The target is the protein component of ribonuclease P from Gammaproteobacteria, part of the enzyme that trims the 5′ leader from precursor tRNAs. The site in question spans a helix, several strands and their adjoining loops, mixing hydrophobic side chains with many lysines and arginines.

Target sequence: MNRESRQKDDAKDGDGKPSRSFPRARRLLRTRDYARVFKNPRRSSDRYFTVLARTRTSFLPDGPNAPRLGLAIAKKQLRRAVDRNRVKRLVREYFRSEVLPIDHSPQDYVVMARSAVREASNTQLRTSLAEHFERLRRRSPSDTQGPVA

The starting binder was a 125-residue nanobody: QVQLQESGGGLVQPGGSLRLSCAASGFTSDILRMGWFRQAPGKEREFVAASTLIFGITNYADSVKGRFTISTDNAKNTVYLQMNSLNSGDTAVYYCAAMLLFSPSKTTKGTYDYWGQGTQVTVSS

In silico complex, binder last:
């Protein structure tokens, strides 16, 4: 069964052109938002991406009950700005079109890219993102720290 | 051989300072995040501080905020913990931990993939 709806919003690029389908409320804008995700995330990774997720525990009635996206693309992985901007646009477009329409949970996501994305087709990257977001949406992993090694 | 090696522990008087180091060696994948945990006798291991190596994004436990400072040296895969204004509540074994950018296994069992052996910090009057 296909659990992701085929409903798509007309998402717009949020970098240089504001969009109603990807407003600031759907972005991780502050360092503290990133820090909260990095503290104890659920993680999915492959050769192209690492995607972190963390559920917001403060579920206030006046806040949006929707996922948010942050991007952390290191220059060490992608030296050229054109390569970083391509990946940022692709991830934002994927999030707007494939995640926001069907996911109404209070999840914060951070997407990081590896250098292999430079040589990958858009189809390969979208397939990778689909697997990561599906895995992270379905799972409720334990937050228990491992024992001392 | 993958290793996390802590150093800088010891005995210190209340109000004193120590600087812990953790050097990562033998890693074939990039390290995303390194951090410190501690365990006092008879207590559960607790989070102290952590930082991403590239992005400089830090977290501190409330009990150490303002007294401890985490810093990193990306070139050496090393994390430091500057501990100031130490009190007896800080006495514990301090463990270094590392989270890889690329998980070594599809099975995600915890947040951190590797752990050090620990270094003792003792604050006594």
């Amino acid at each position: 069964m296909n659990r992701e709806s085929r409903q798509k919003d007309d998402a717009k690029d949020g970098d240089g052109k504001p969009s109603r389908s990807f407003p600031r409320a759907r972005r991780l804008l502050r360092t503290r938002d990133y820090a909260r995700v990095f503290k104890n995330p659920r993680r999915s990774s492959d050769r192209y991406f690492t995607v972190l997720a963390r559920t917001r525990t403060s579920f206030l009635p006046d806040g949006p009950n929707a996922p948010r996206l942050g991007l952390a693309i290191a220059k060490k992985q992608l030296r050229r700005a054109v390569d970083r901007n391509r990946v940022k646009r692709l991830v934002r477009e994927y999030f707007r079109s494939e995640v926001l329409p069907i996911d109404h949970s209070p999840q914060d996501y951070v997407v990081m890219a590896r250098s292999a994305v430079r040589e990958a087709s858009n189809t390969q990257l979208r397939t990778s993102l689909a697997e990561h977001f599906e895995r992270l949406r379905r799972r409720s992993p334990s937050d228990t720290q491992g024992p001392v090694a | 051989q993958v290793q996390l090696q802590e150093s800088g522990g010891g005995l210190v008087q209340p109000g004193g300072s120590l600087r812990l180091s953790c050097a990562a060696s033998g890693f074939t994948s990039d390290i995303l995040r390194m951090g410190w945990f501690r365990q006092a006798p008879g207590k559960e291991r607790e989070f102290v501080a952590a930082s991403t190596l590239i992005f400089g994004i830090t977290n501190y436990a409330d009990s150490v905020k303002g007294r401890f400072t985490i810093s990193t040296d990306n070139a050496k895969n090393t994390v430091y913990l500057q501990m100031n204004s130490l009190n007896s509540g800080d006495t514990a074994v301090y463990y270094c931990a590392a989270m890889l950018l690329f998980s070594p296994s599809k099975t995600t069992k915890g947040t951190y993939d590797y752990w050090g052996q620990g270094t003792q910090v003792t604050v006594s009057s």

Numbering runs sequentially along each chain and follows no antibody scheme. All structures here were computed, so every effect on binding is a prediction, not a measurement. Each variant was built on the best design available at that point, which I'll call the parent sequence.

Modeling suggested that, upon Asp30→Thr, the binder lost much of its affinity for the target. In the parent sequence, this CDR1 aspartate formed a salt bridge with the target's Lys76 and a hydrogen bond to its Gln77. The variant could not be placed on the target with confidence, so there were no new contacts to inspect. Threonine can still hydrogen bond, but it has no charge to offer a lysine, and losing that pairing was the likely problem. Asp30 stayed.

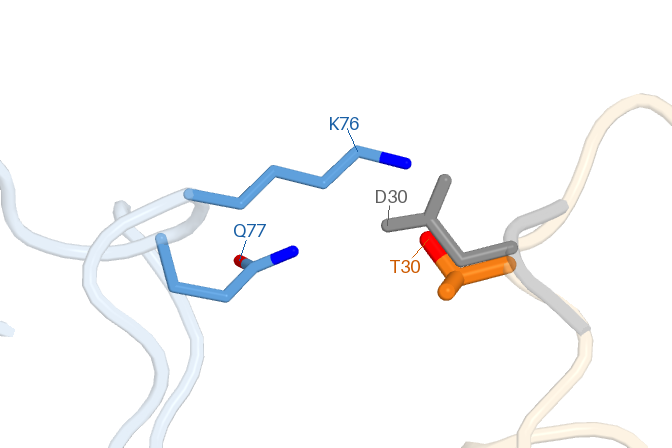
Asp30→Thr laid onto the parent's pose near target Lys76 and Gln77, with the old side chain in gray, the new one in orange and target residues in blue. Throughout, dashed lines are the polar contacts of just the one model drawn; the text goes by what most predictions agree on, which may be fewer bonds.

According to the prediction, Thr52→Asn made the binder far worse at holding the target. Thr52, in CDR2, had rested against the target's Phe38, a helix residue also touched by the binder's Leu32, Arg33 and Ile57. With asparagine, no reliable binding pose emerged. Threonine has a methyl group to lay against an aromatic ring, and a polar amide probably suited this crowded, greasy spot less well. The change was dropped.

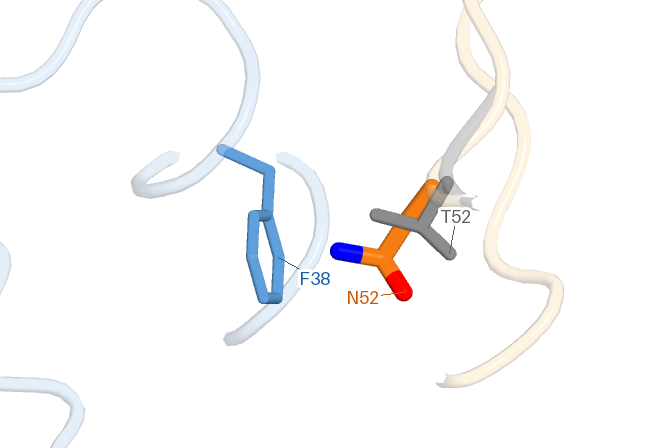
Thr52→Asn laid onto the parent's pose, beside target Phe38.

The computed comparison placed Thr52→Asn + Thr111→Val far below the parent sequence. Besides the contact between binder Thr52 and target Phe38, this variant altered a CDR3 threonine that hydrogen bonded to the target's Asn40, leaned on Pro41 and used its backbone to bond with Arg43. Again the pose was uncertain. Since Asn52 had been just as damaging alone, this said little about Val111 except that it did not rescue the pair. Neither change was kept.

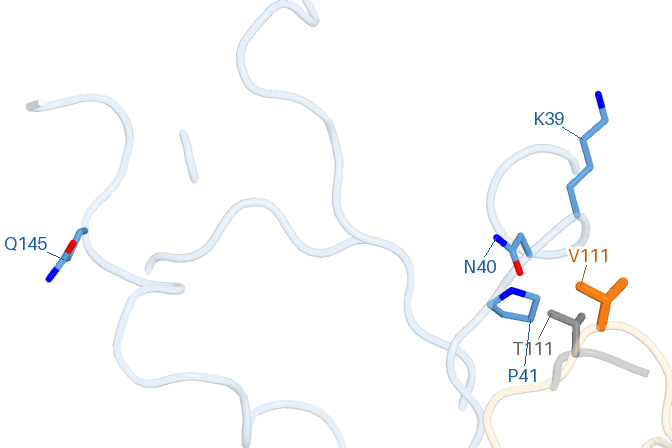
The Thr111→Val change, with target Lys39, Asn40 and Pro41.

For Phe102→Tyr + Thr111→Val against the parent sequence, predicted binding gave a large advantage to the variant. Phe102, in CDR3, had lain against the target's Ser45, Asp46 and Arg114, whereas tyrosine in this model kept only the Arg114 contact. Val111 traded the hydrogen bond to target Asn40 for simple packing, while preserving the Pro41 contact and the backbone bond to Arg43.

Valine has nearly the shape of threonine and may be the better neighbor for a proline ring, and tyrosine's hydroxyl could suit polar surroundings. Still, the contacts did not explain so large a gain, and neither change was tested alone. Both went forward in the new parent sequence.

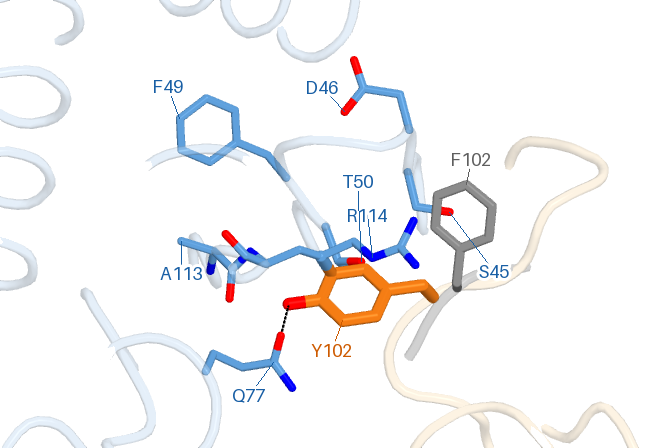
The Phe102→Tyr change, with target residues including Ser45, Asp46 and Arg114.

With Tyr102→Lys + Thr107→Asn, the modeled affinity fell sharply. Lys102 touched the target's Ser45 instead of Arg114, while CDR3 position 107 made no lasting contact before or after. The whole binder also shifted. Its Leu32 and Met99 picked up contacts with target Leu52 and Arg43, respectively, but Asp30 lost both Lys76 and Gln77, and Ile54 came off target Ala74. Repulsion between the new lysine and Arg114 is a plausible cause, although Asn107 might have altered the loop. The parent sequence was retained.

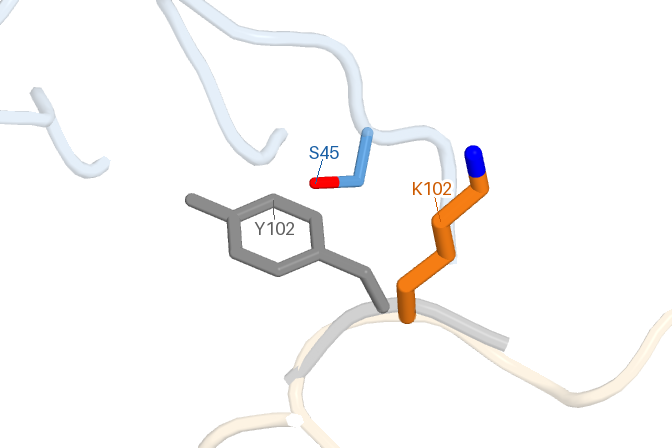
The Tyr102→Lys change near target Ser45, with the old binder laid onto the new pose.

Phe55→Tyr + Asn59→Phe was predicted to make the binder much worse at holding the target. Both positions are in CDR2. Phe55 had covered the target's Ala72 and Ala74, and Asn59 had hydrogen bonded to the backbone of target Ala35 while touching that residue and Lys39. The variant had no trustworthy pose. Phenylalanine at 59 cannot make the side-chain hydrogen bond, and tyrosine at 55 brings a hydroxyl to a nonpolar patch, so either could have contributed. Both were discarded.

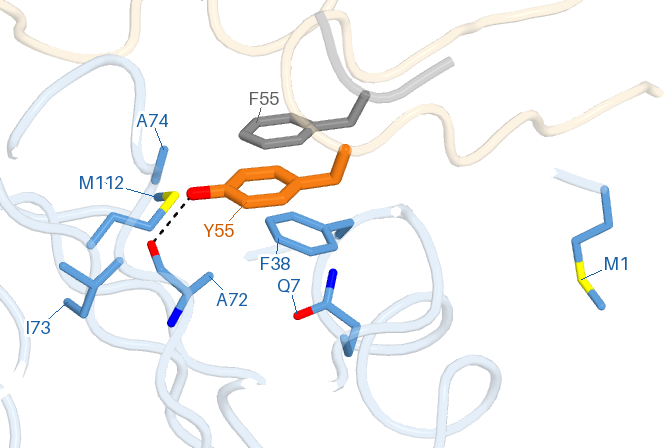
The Phe55→Tyr change, with target residues including Phe38, Ala72, Ala74 and Met112.

Phe55→Trp came out about level with the parent sequence in predicted binding. The larger ring kept the target's Ala72 and Ala74 and also reached Phe38 and Met112, while the binder's Ile57 gained a contact with target Thr31. Apparently there was room for tryptophan, but touching more residues brought no clear benefit, so Phe55 remained.

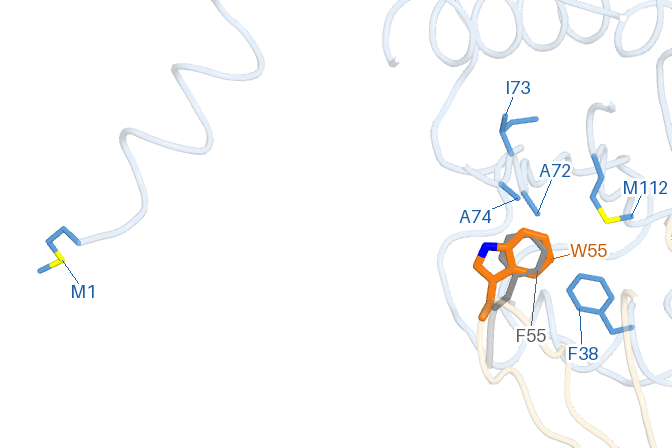
Phe55→Trp among target Phe38, Ala72, Ile73, Ala74 and Met112.

Between Ile54→Trp and the parent sequence, the advantage in computed binding went to the variant. This CDR2 isoleucine had touched only the target's Ala74. Tryptophan held that contact and extended to Lys76, and the neighboring binder residue, Phe55, gained a contact with target Ile73. A broad indole ring can lie along the hydrocarbon part of a lysine, which may explain why extra size helped here. Trp54 joined Tyr102 and Val111 in the parent sequence.

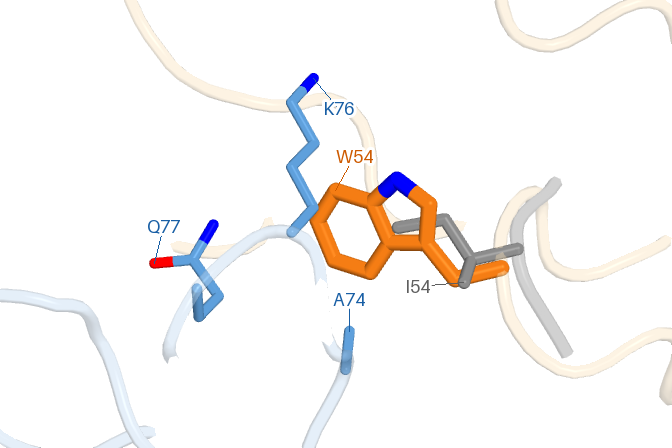
Ile54→Trp beside target Ala74, Lys76 and Gln77.

Modeling indicated that, upon Ile57→Gln + Tyr102→Thr, the binder gave up a great deal of affinity. Ile57, in CDR2, had nestled against Tyr34, Ala35 and Phe38 on the target's helix, and in this parent's model Tyr102 touched target Ser45, Asp46 and Arg114. No convincing pose was found for the variant. I would suspect the polar glutamine on that hydrophobic helix face, but the pair could not settle the question, and neither change was carried forward.

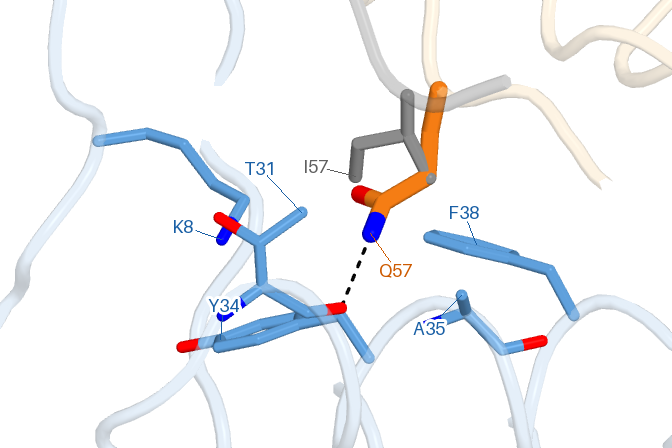
The Ile57→Gln change, with target Thr31, Tyr34, Ala35 and Phe38.

By the prediction, Leu32→Ala left the binder worse at holding the target. The CDR1 leucine had reached both Phe38 and Met112 of the target, whereas alanine made no steady contact. The short side chain presumably left a gap between these hydrophobic residues, and Leu32 was kept.

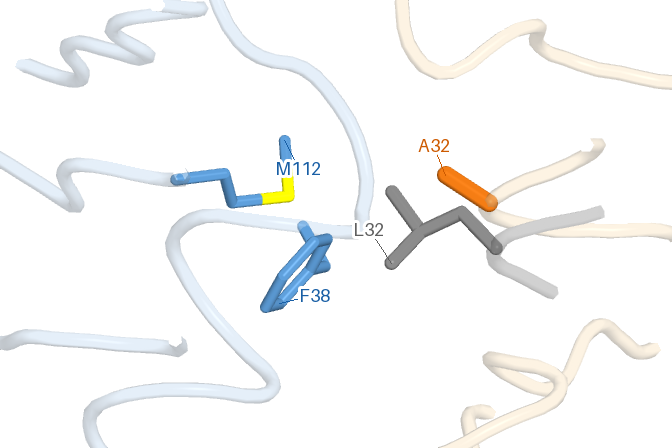
Leu32→Ala next to target Phe38 and Met112.

Assessed alone, Phe55→Tyr fell below the parent sequence in modeled binding. Tyrosine still covered the target's Ala72 and Ala74 and even added a hydrogen bond to the Ala72 backbone, but it lost the Ile73 contact. One bond may not have repaid the cost of taking a hydroxyl out of water and fitting it into this patch. That reading also fits the tolerance for tryptophan, which is larger but mostly nonpolar. Phe55 stayed.

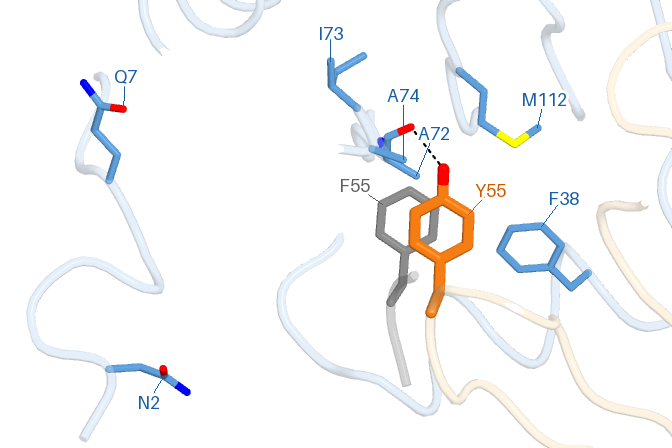
Phe55→Tyr among target Phe38, Ala72, Ile73, Ala74 and Met112.

Tyr102→Gly against the parent sequence was roughly a tie in predicted binding. Where tyrosine had packed against the target's Ser45, Asp46 and Arg114, glycine only grazed Ser45, Thr50 and Arg114. The ring therefore seemed dispensable. This hinted that the earlier paired losses involving position 102 came from what was introduced, there or at the other position, more than from removing tyrosine. With nothing gained, Tyr102 remained.

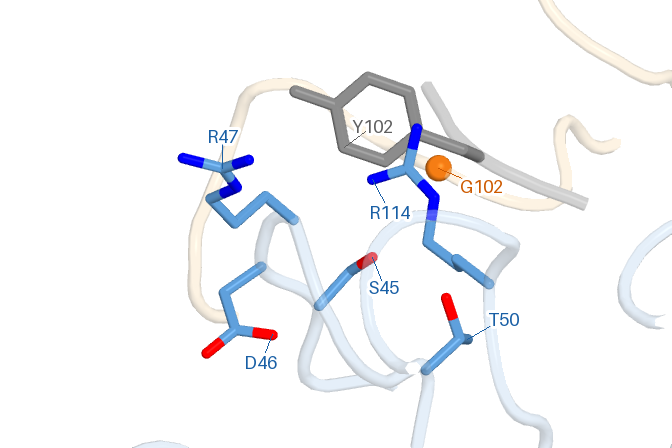
Tyr102→Gly near target Ser45, Asp46, Arg47, Thr50 and Arg114.

Upon Ile57→His, the models showed a steep loss of affinity. Histidine kept isoleucine's contacts with target Tyr34, Ala35 and Phe38 and added Thr31, but the binder moved. Its Asp30 lost the bonds to target Lys76 and Gln77, and its Phe55 left target Ile73. A flat, polar ring probably could not sit on the helix as isoleucine did, with consequences across the interface. This agreed with the suspicion about glutamine, and Ile57 was retained.

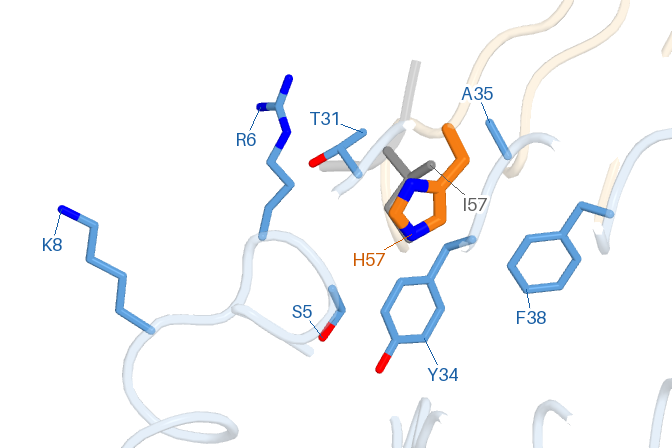
Ile57→His against target Thr31, Tyr34, Ala35 and Phe38.

The prediction had Arg33→Lys making the binder far worse at holding the target, although the charge was unchanged. In the parent sequence, this CDR1 arginine lay against the target's Phe38. Lysine instead hydrogen bonded to the backbone of Phe38 and Lys39. Arginine's flat guanidinium group packs well on aromatic rings, and the new bonds apparently could not replace that contact. Arg33 stayed.

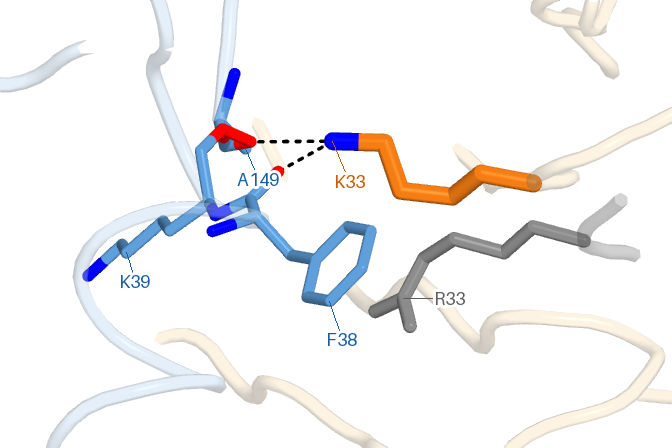
Arg33→Lys beside target Phe38 and Lys39.

The calculation put Leu101→Val well below the parent sequence, a large drop in predicted binding. Both residues made a backbone hydrogen bond from CDR3 to the target's Thr50, but only leucine also packed against its Gln77, Met112 and Arg114. Valine is one carbon shorter and branches closer to the backbone, so it probably could not reach them. The change was not kept.

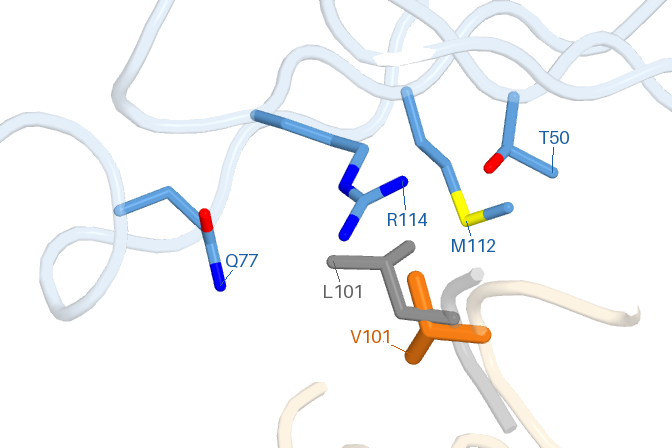
Leu101→Val with target Thr50, Gln77, Met112 and Arg114.

The best design overall carried Ile54→Trp + Phe102→Tyr + Thr111→Val. It was predicted to bind far better than the starting nanobody, with a confidently modeled interface.

Its sequence: QVQLQESGGGLVQPGGSLRLSCAASGFTSDILRMGWFRQAPGKEREFVAASTLWFGITNYADSVKGRFTISTDNAKNTVYLQMNSLNSGDTAVYYCAAMLLYSPSKTTKGVYDYWGQGTQVTVSS

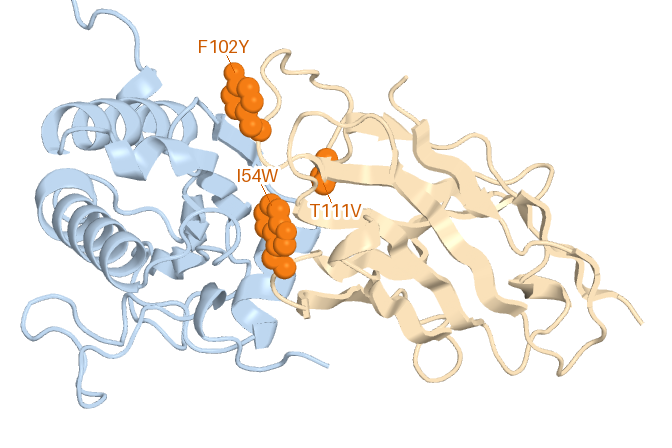
The whole final complex, with the target in pale blue, the binder in pale orange and the side chains that differ from the start as orange spheres.

For this target, the predictions favor close packing around its Phe38, supplied by the binder's Leu32, Arg33, Thr52 and Ile57, and a leucine at binder position 101 to reach target Met112 and its neighbors. Along the target's Ala72 to Lys76 stretch, they favor tryptophan at binder position 54, phenylalanine or tryptophan at 55, and an aspartate at 30 to pair with Lys76. Val111 and Tyr102 were favored as a pair, though position 102 also accepted glycine. Binder Asn59, Asp113 with its salt bridge to target Arg43, and the CDR3 backbone bonds to target Arg43 and Thr50 persisted but were never tested in isolation.

The models argue against shortening binder residues 32 or 101, putting more polar side chains at 52, 55 or 57, removing the charge at 30, or swapping Arg33 for lysine. Less certainly, they also discourage a positive charge at 102, near the target's Arg114.